User: The target is a MarR-family DNA-binding transcriptional regulator from Ferrimonas. How does my starting antibody Fv sit on it?

Target: MALERHITRRWRELPQDAGMALSYGEYDYLQTLAELGSVRLSDLALEMRVSKPTASSMVKRLQAKGLLQRNACPEDGRASLLSLSESGRTLLNRDGETYARFVGELLAGLTEPEHQQLATLLQRMVQQSQSGQR

Starting design: VH: EVQLVESGGGLVKPGGSLKLSCTASGFTFSDYDMSWVRQTPEKRLEWVAFITNKLGRTYYPDTVKGRFTISRDNAENTLYLQMSSLKSEDTAIYYCARWSDNTLDYWGLGTTLTVSS VL: DIQMTQSPSSLSASLGGRVTITCKASQDIDDDLAWYQHKPGKGPRLLIHYADTLRPGIPSRFSGSGSGRDYSFSISNLEPEDVATYYCLQLYGPLSFGAGTKLELK

Modelled complex:
Amino acid sequence: MALERHITRRWRELPQDAGMALSYGEYDYLQTLAELGSVRLSDLALEMRVSKPTASSMVKRLQAKGLLQRNACPEDGRASLLSLSESGRTLLNRDGETYARFVGELLAGLTEPEHQQLATLLQRMVQQSQSGQR
Amino acid sequence: EVQLVESGGGLVKPGGSLKLSCTASGFTFSDYDMSWVRQTPEKRLEWVAFITNKLGRTYYPDTVKGRFTISRDNAENTLYLQMSSLKSEDTAIYYCARWSDNTLDYWGLGTTLTVSS
Amino acid sequence: DIQMTQSPSSLSASLGGRVTITCKASQDIDDDLAWYQHKPGKGPRLLIHYADTLRPGIPSRFSGSGSGRDYSFSISNLEPEDVATYYCLQLYGPLSFGAGTKLELK
Repeated sequence: MALERHITRRWRELPQDAGMALSYGEYDYLQTLAELGSVRLSDLALEMRVSKPTASSMVKRLQAKGLLQRNACPEDGRASLLSLSESGRTLLNRDGETYARFVGELLAGLTEPEHQQLATLLQRMVQQSQSGQR
Repeated sequence: EVQLVESGGGLVKPGGSLKLSCTASGFTFSDYDMSWVRQTPEKRLEWVAFITNKLGRTYYPDTVKGRFTISRDNAENTLYLQMSSLKSEDTAIYYCARWSDNTLDYWGLGTTLTVSS
Repeated sequence: DIQMTQSPSSLSASLGGRVTITCKASQDIDDDLAWYQHKPGKGPRLLIHYADTLRPGIPSRFSGSGSGRDYSFSISNLEPEDVATYYCLQLYGPLSFGAGTKLELK
């Protein structure tokens, strides 16, 4: 809890402190789309664990910024597949470098064996969380 | 420098099976949805299959649904089309095509399937 | 499904001339239309997207226009390399192509 709160608070500060183009929420949606690839709005809402109206509102804002693209579903032109635009990929990569430096700062006080132990423990925690979500 | 290279075409008897491959280079394959499109002997172009880049959702027209399976291996930068229960009307040049910005922006050179007795 | 009626099926024109090819959709397709050039032994080449948006690297003598159901494609100042078959593609619904137009030089 204390570690999670520290990381979350620092994360919320990064866009302003580092001159980043994306808010935390925007980055989270774009990163999720990068991981899911081309998906329907309902798939994105499910992965983000938000309602469809909530996901739709953010998607509209990101589309207005040119960061997402809509592709017609090949079987049903009334449905849409969402994915990153080239601008969205570029911006995600730029801001991702700043987050990578942030993670490096968190790790700077640890030894190499401690980095490996932490990575192993975090992987086990993620696997446990994903199994519980089935 | 985007390149798409199809292979695996040939002569097959009706009712037979064949698997086509398409190797991609010059771009990050896993970032793009992919499609197969065929050109009939009458020079008509027909969409055959579509697959999304990461979840691998697949879409087909009714003419091939249940007989054709599109798949991909993002680690090998390769797209596949498994065709079964082949009919003479499946005779065509099969193109691999990249989906970007709501269109098919790059196509391969094609590989020819002939279905005849 | 959306039917694309492309015309003419073939045409012949002189070097330096101008040709126009049309595609009519069976319903409104909201400018979700592309034009392709296809030469034997090669894959189709995307020329125009969104009815009128020329792809980077395509000469400006190629152009597109139209809206709703009615779309046109033109080549001005015809050159020998323009000998090809041209197709429209609608992307509004399940993908469908026009029947193609074979262009020859006189």

Expert: It has no reliably predicted position on the target. Every structure and outcome here is computed, with nothing measured in a lab. HC and LC mark the binder's heavy and light chains, each numbered sequentially.

User: What does HC T52->R, in CDR-H2, do?

Expert: It underperforms the starting design in silico. A small hydroxyl side chain becomes long and positive, but neither design docks convincingly, so contacts cannot explain the drop.

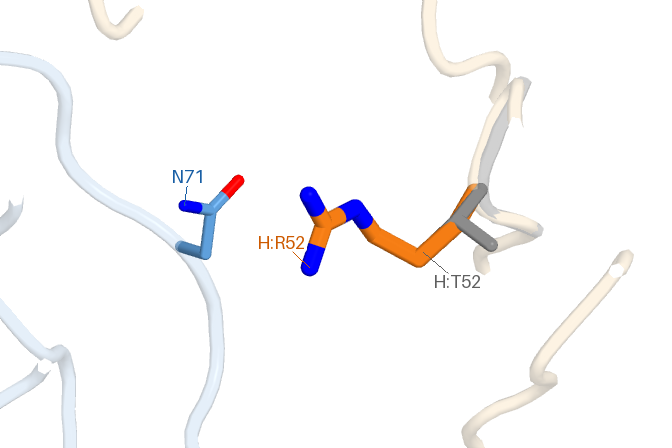
HC T52->R near target N71, with the old binder overlaid on the new pose, the old side chain gray, the new one orange and target residues blue. Only one of the repeated predictions is pictured each time, with dashes for its possible hydrogen bonds; a bond that most other predictions lack is treated as absent in the text.

User: And HC D33->Y/Y59->W?

Expert: This variant is predicted to bind worse than the start. It trades an acid in CDR-H1 for a ring and enlarges a ring in CDR-H2. The pose stays uncertain, and neither change can be blamed individually.

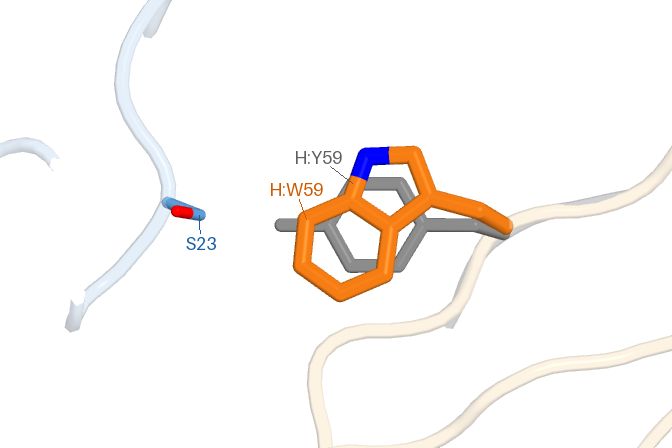
HC Y59->W near target S23, with the old binder overlaid on the new pose.

User: What about HC D31->Q, in CDR-H1?

Expert: The predicted effect is negative. Replacing the acid with a longer, neutral amide yields no dependable contacts to interpret, and the start remains the best design so far.

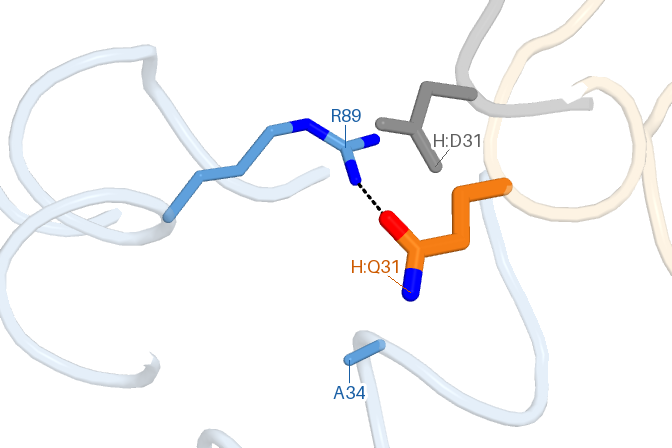
HC D31->Q with target A34 and R89.

User: And HC D31->N?

Expert: The modelled interface improves greatly, making this the best design so far. The binder now has a defined pose, in which HC N31 hydrogen-bonds to target R89 and rests against it. Glutamine also removes the charge without helping, so asparagine's shorter reach probably matters.

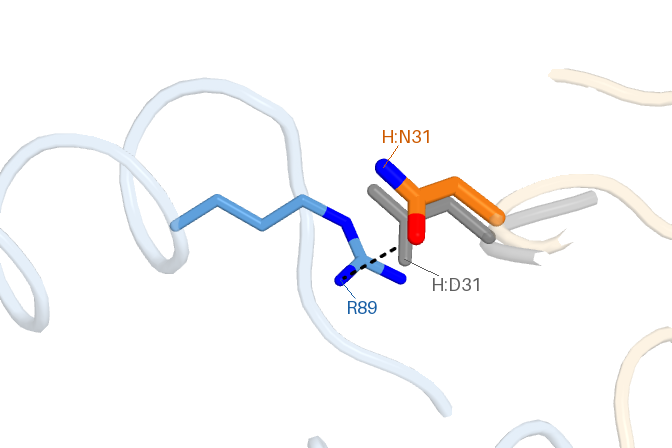
HC D31->N with target R89.

User: Keeping that, what does LC Y92->K do in CDR-L3?

Expert: It is predicted to bind far worse. The tyrosine only grazes target A72 and G77, yet with lysine the pose becomes uncertain. Such light contacts do not explain so large a loss; the ring may support the binder's own loops.

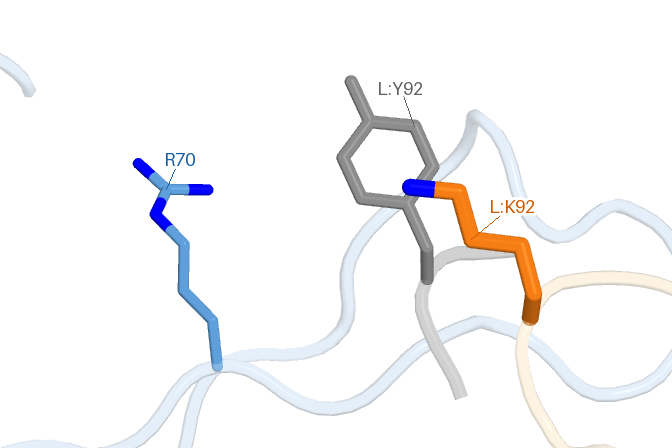
LC Y92->K with target R70.

User: How does HC D101->Y, in CDR-H3, fare?

Expert: Predicted binding is about the same, so the change is not kept. The backbone hydrogen bond to target Q69 persists, the ring lies against target Q69 and S85, and HC Y32 gains a hydrogen bond to target E86. Extra contacts need not bring an advantage.

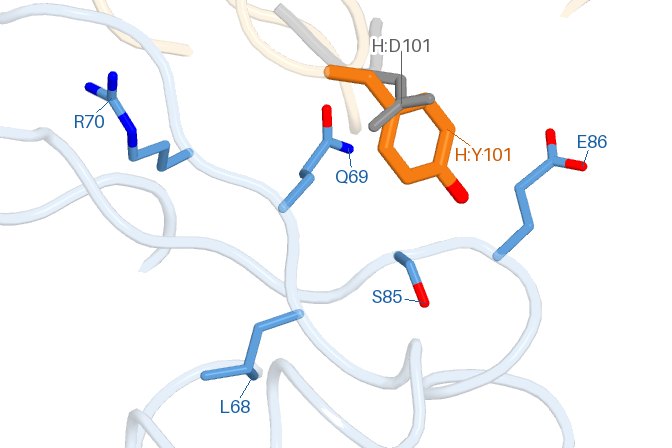
HC D101->Y with target L68, Q69, R70, S85 and E86.

User: And HC D101->R?

Expert: The modelled interface deteriorates sharply. The defined pose is lost, along with the backbone bond to target Q69. Since neutral tyrosine is tolerated, the trouble is probably arginine's positive charge or shape, more than the missing acid.

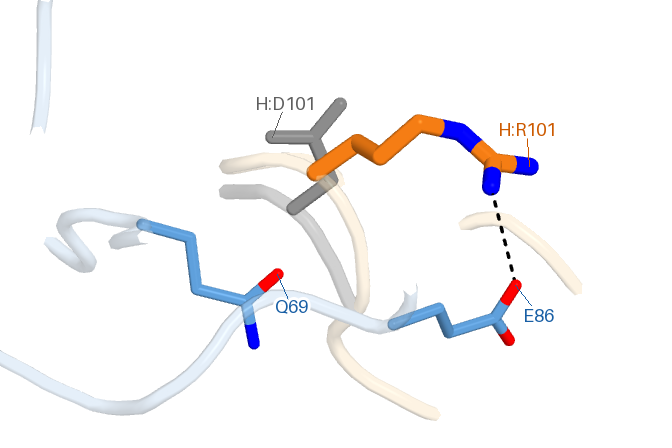
HC D101->R with target Q69 and E86.

User: What happens with HC D33->N/Y59->R?

Expert: It heavily underperforms the best design so far in silico. Beforehand, HC D33 hydrogen-bonds to target S38 and N71, while HC Y59 sits against target C73 and E75. Afterwards, the binder cannot be placed reliably. Altered hydrogen bonding, the lost ring or both could be responsible.

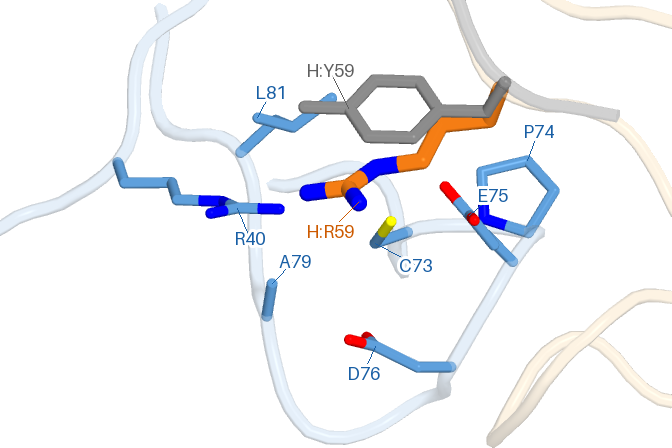
HC Y59->R overlaid on the earlier pose, with target residues including C73, P74 and E75.

User: What about HC S100->W/D101->G, in CDR-H3?

Expert: The predicted effect is strongly negative. HC S100 originally brushes target Q69 and the backbone of HC D101 bonds to it, whereas the variant has no settled pose. Tryptophan may crowd the site or glycine may loosen the loop, but the pair cannot separate these possibilities.

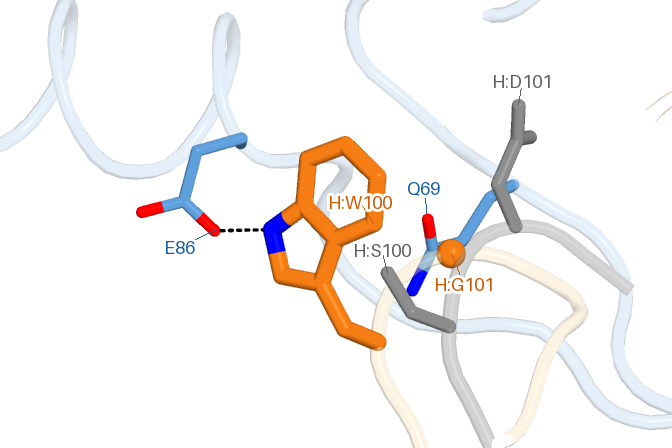
HC S100->W/D101->G with target Q69 and E86.

User: And HC Y32->E/LC Y92->E?

Expert: Predicted binding is much worse, with no trustworthy pose. Before the changes, HC Y32 in CDR-H1 has no consistent target contact, and LC Y92 only skims target A72 and G77. Contacts explain little, though swapping two rings for acids might disturb loop packing.

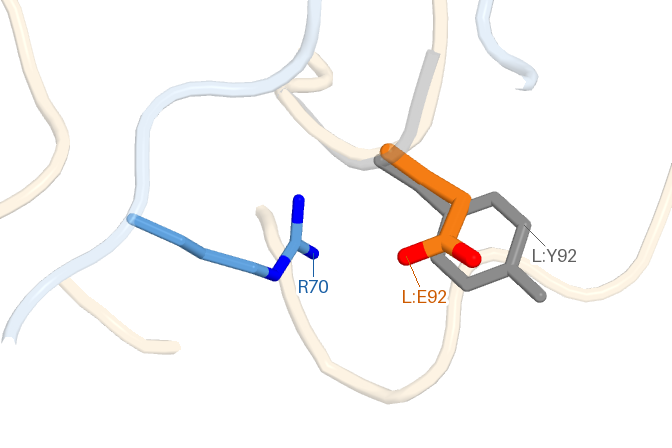
LC Y92->E overlaid on the earlier pose, with target R70.

User: What does HC W99->V do in CDR-H3?

Expert: The predicted effect is roughly neutral, and tryptophan stays. Both side chains lean on target N71, although with valine HC T52 loses its contact with target S38. A smaller hydrophobic group seems sufficient here.

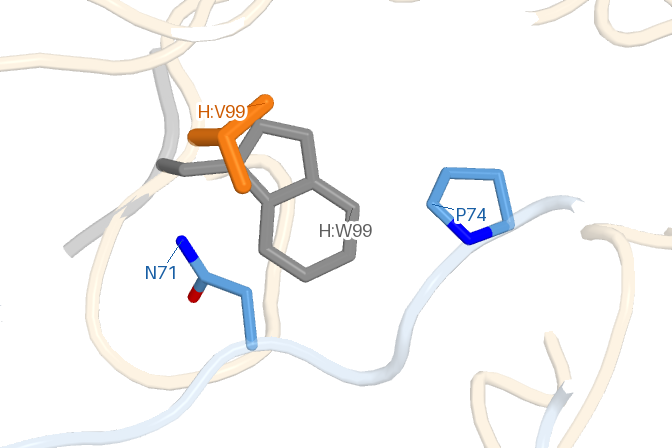
HC W99->V with target N71 and P74.

User: How about HC T52->S/D101->R?

Expert: This variant underperforms by a wide margin in silico. HC T52's packing against target S38 and HC D101's backbone bond to target Q69 give way to an unresolved pose. The arginine change alone causes a large drop, so serine's effect remains unknown.

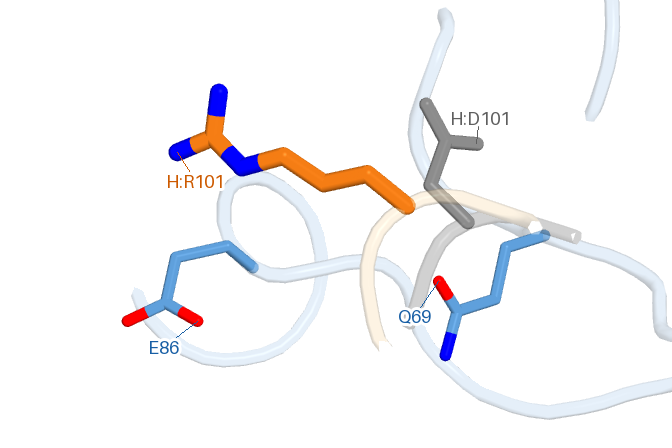
HC D101->R overlaid on the earlier pose, with target Q69 and E86.

User: And HC N53->D, in CDR-H2?

Expert: It is predicted to bind better and joins HC N31 in the best design so far. Aspartate keeps the contact with target G37 and the hydrogen bond to target S38's backbone, and now also nestles against S38. Its carboxylate may be a better hydrogen-bond acceptor there. The gain comes despite HC K54 losing a bond to target A34's backbone and approaching the like-charged target R89.

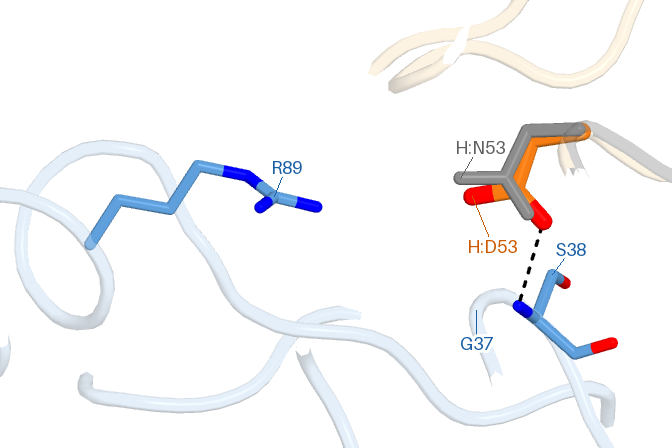
HC N53->D with target G37, S38 and R89.

User: What about HC S100->I?

Expert: The modelled interface is about as good as before, so serine stays. Faint contacts with target Q69 and N71 are exchanged for packing against target E86, to which isoleucine's side chain cannot hydrogen-bond.

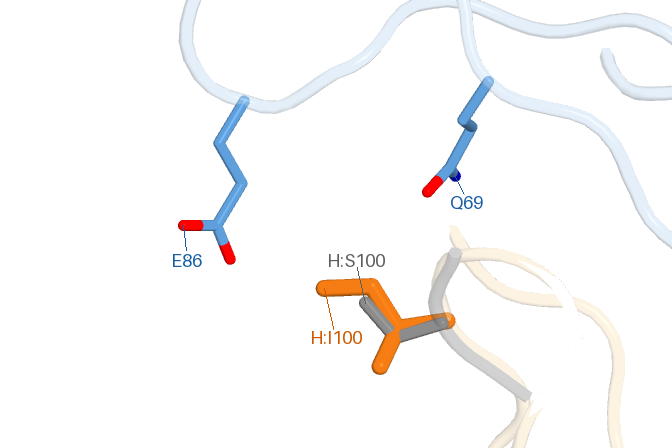
HC S100->I with target Q69 and E86.

User: And HC S100->Y/LC P94->I?

Expert: The pair outperforms the best design so far in silico, and both changes are kept. Where serine makes only glancing contact, HC Y100 lies against target Q69, S85 and E86 and hydrogen-bonds to E86's backbone. In CDR-L3, LC P94 grazes target P74 and G77, while LC I94 grazes only P74. Tyrosine's combination of ring and hydroxyl may suit this polar patch, but neither change appears alone, so the credit cannot be assigned.

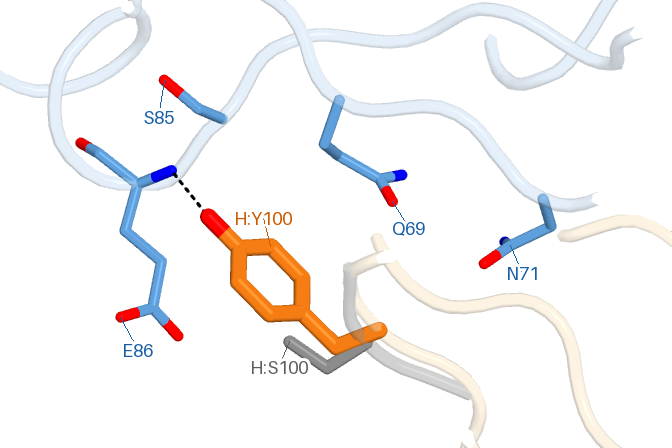
HC S100->Y with target Q69, N71, S85 and E86.

User: Which design is best overall?

Expert: The one carrying HC D31->N/N53->D/S100->Y and LC P94->I. It has a confidently modelled interface and is predicted to bind far better than the start.

Final design: VH: EVQLVESGGGLVKPGGSLKLSCTASGFTFSNYDMSWVRQTPEKRLEWVAFITDKLGRTYYPDTVKGRFTISRDNAENTLYLQMSSLKSEDTAIYYCARWYDNTLDYWGLGTTLTVSS VL: DIQMTQSPSSLSASLGGRVTITCKASQDIDDDLAWYQHKPGKGPRLLIHYADTLRPGIPSRFSGSGSGRDYSFSISNLEPEDVATYYCLQLYGILSFGAGTKLELK

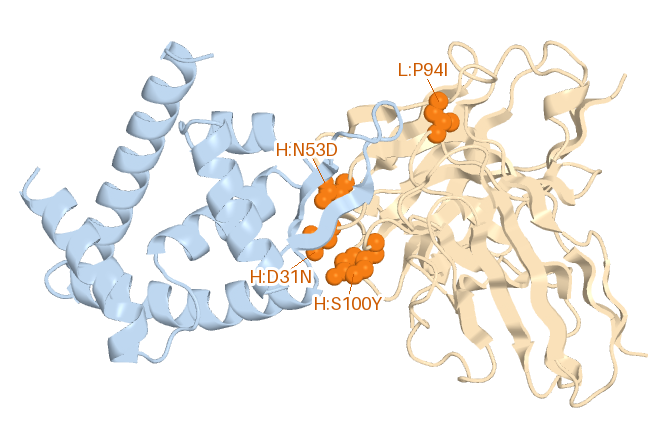
The final complex, with the target pale blue, the binder pale orange and the changed side chains as orange spheres.

User: What does this target want from a binder?

Expert: The predictions favor a heavy-chain-led interface with short polar side chains: an amide at HC 31 for target R89, an acid at HC 53 for the target's G37 and S38 loop, and the retained HC D33 for target S38 and N71.

In CDR-H3, the backbones of HC D101 and N102 bond along the target strand from Q69 to N71. HC 99 accepts tryptophan or valine against target N71, while HC Y100, favored together with LC I94, reaches target S85 and E86.

Aromatic HC W47, F50 and Y59 surround target P74, and HC Y32 bonds to target E86. HC R57 and K65 form salt bridges with target D43 and E75, respectively. None of these binder residues is varied alone.

The predictions disfavor glutamine at HC 31, arginine at HC 101 and, in the starting design, arginine at HC 52. They also argue against putting a charge in place of LC Y92, however slight its target contact looks.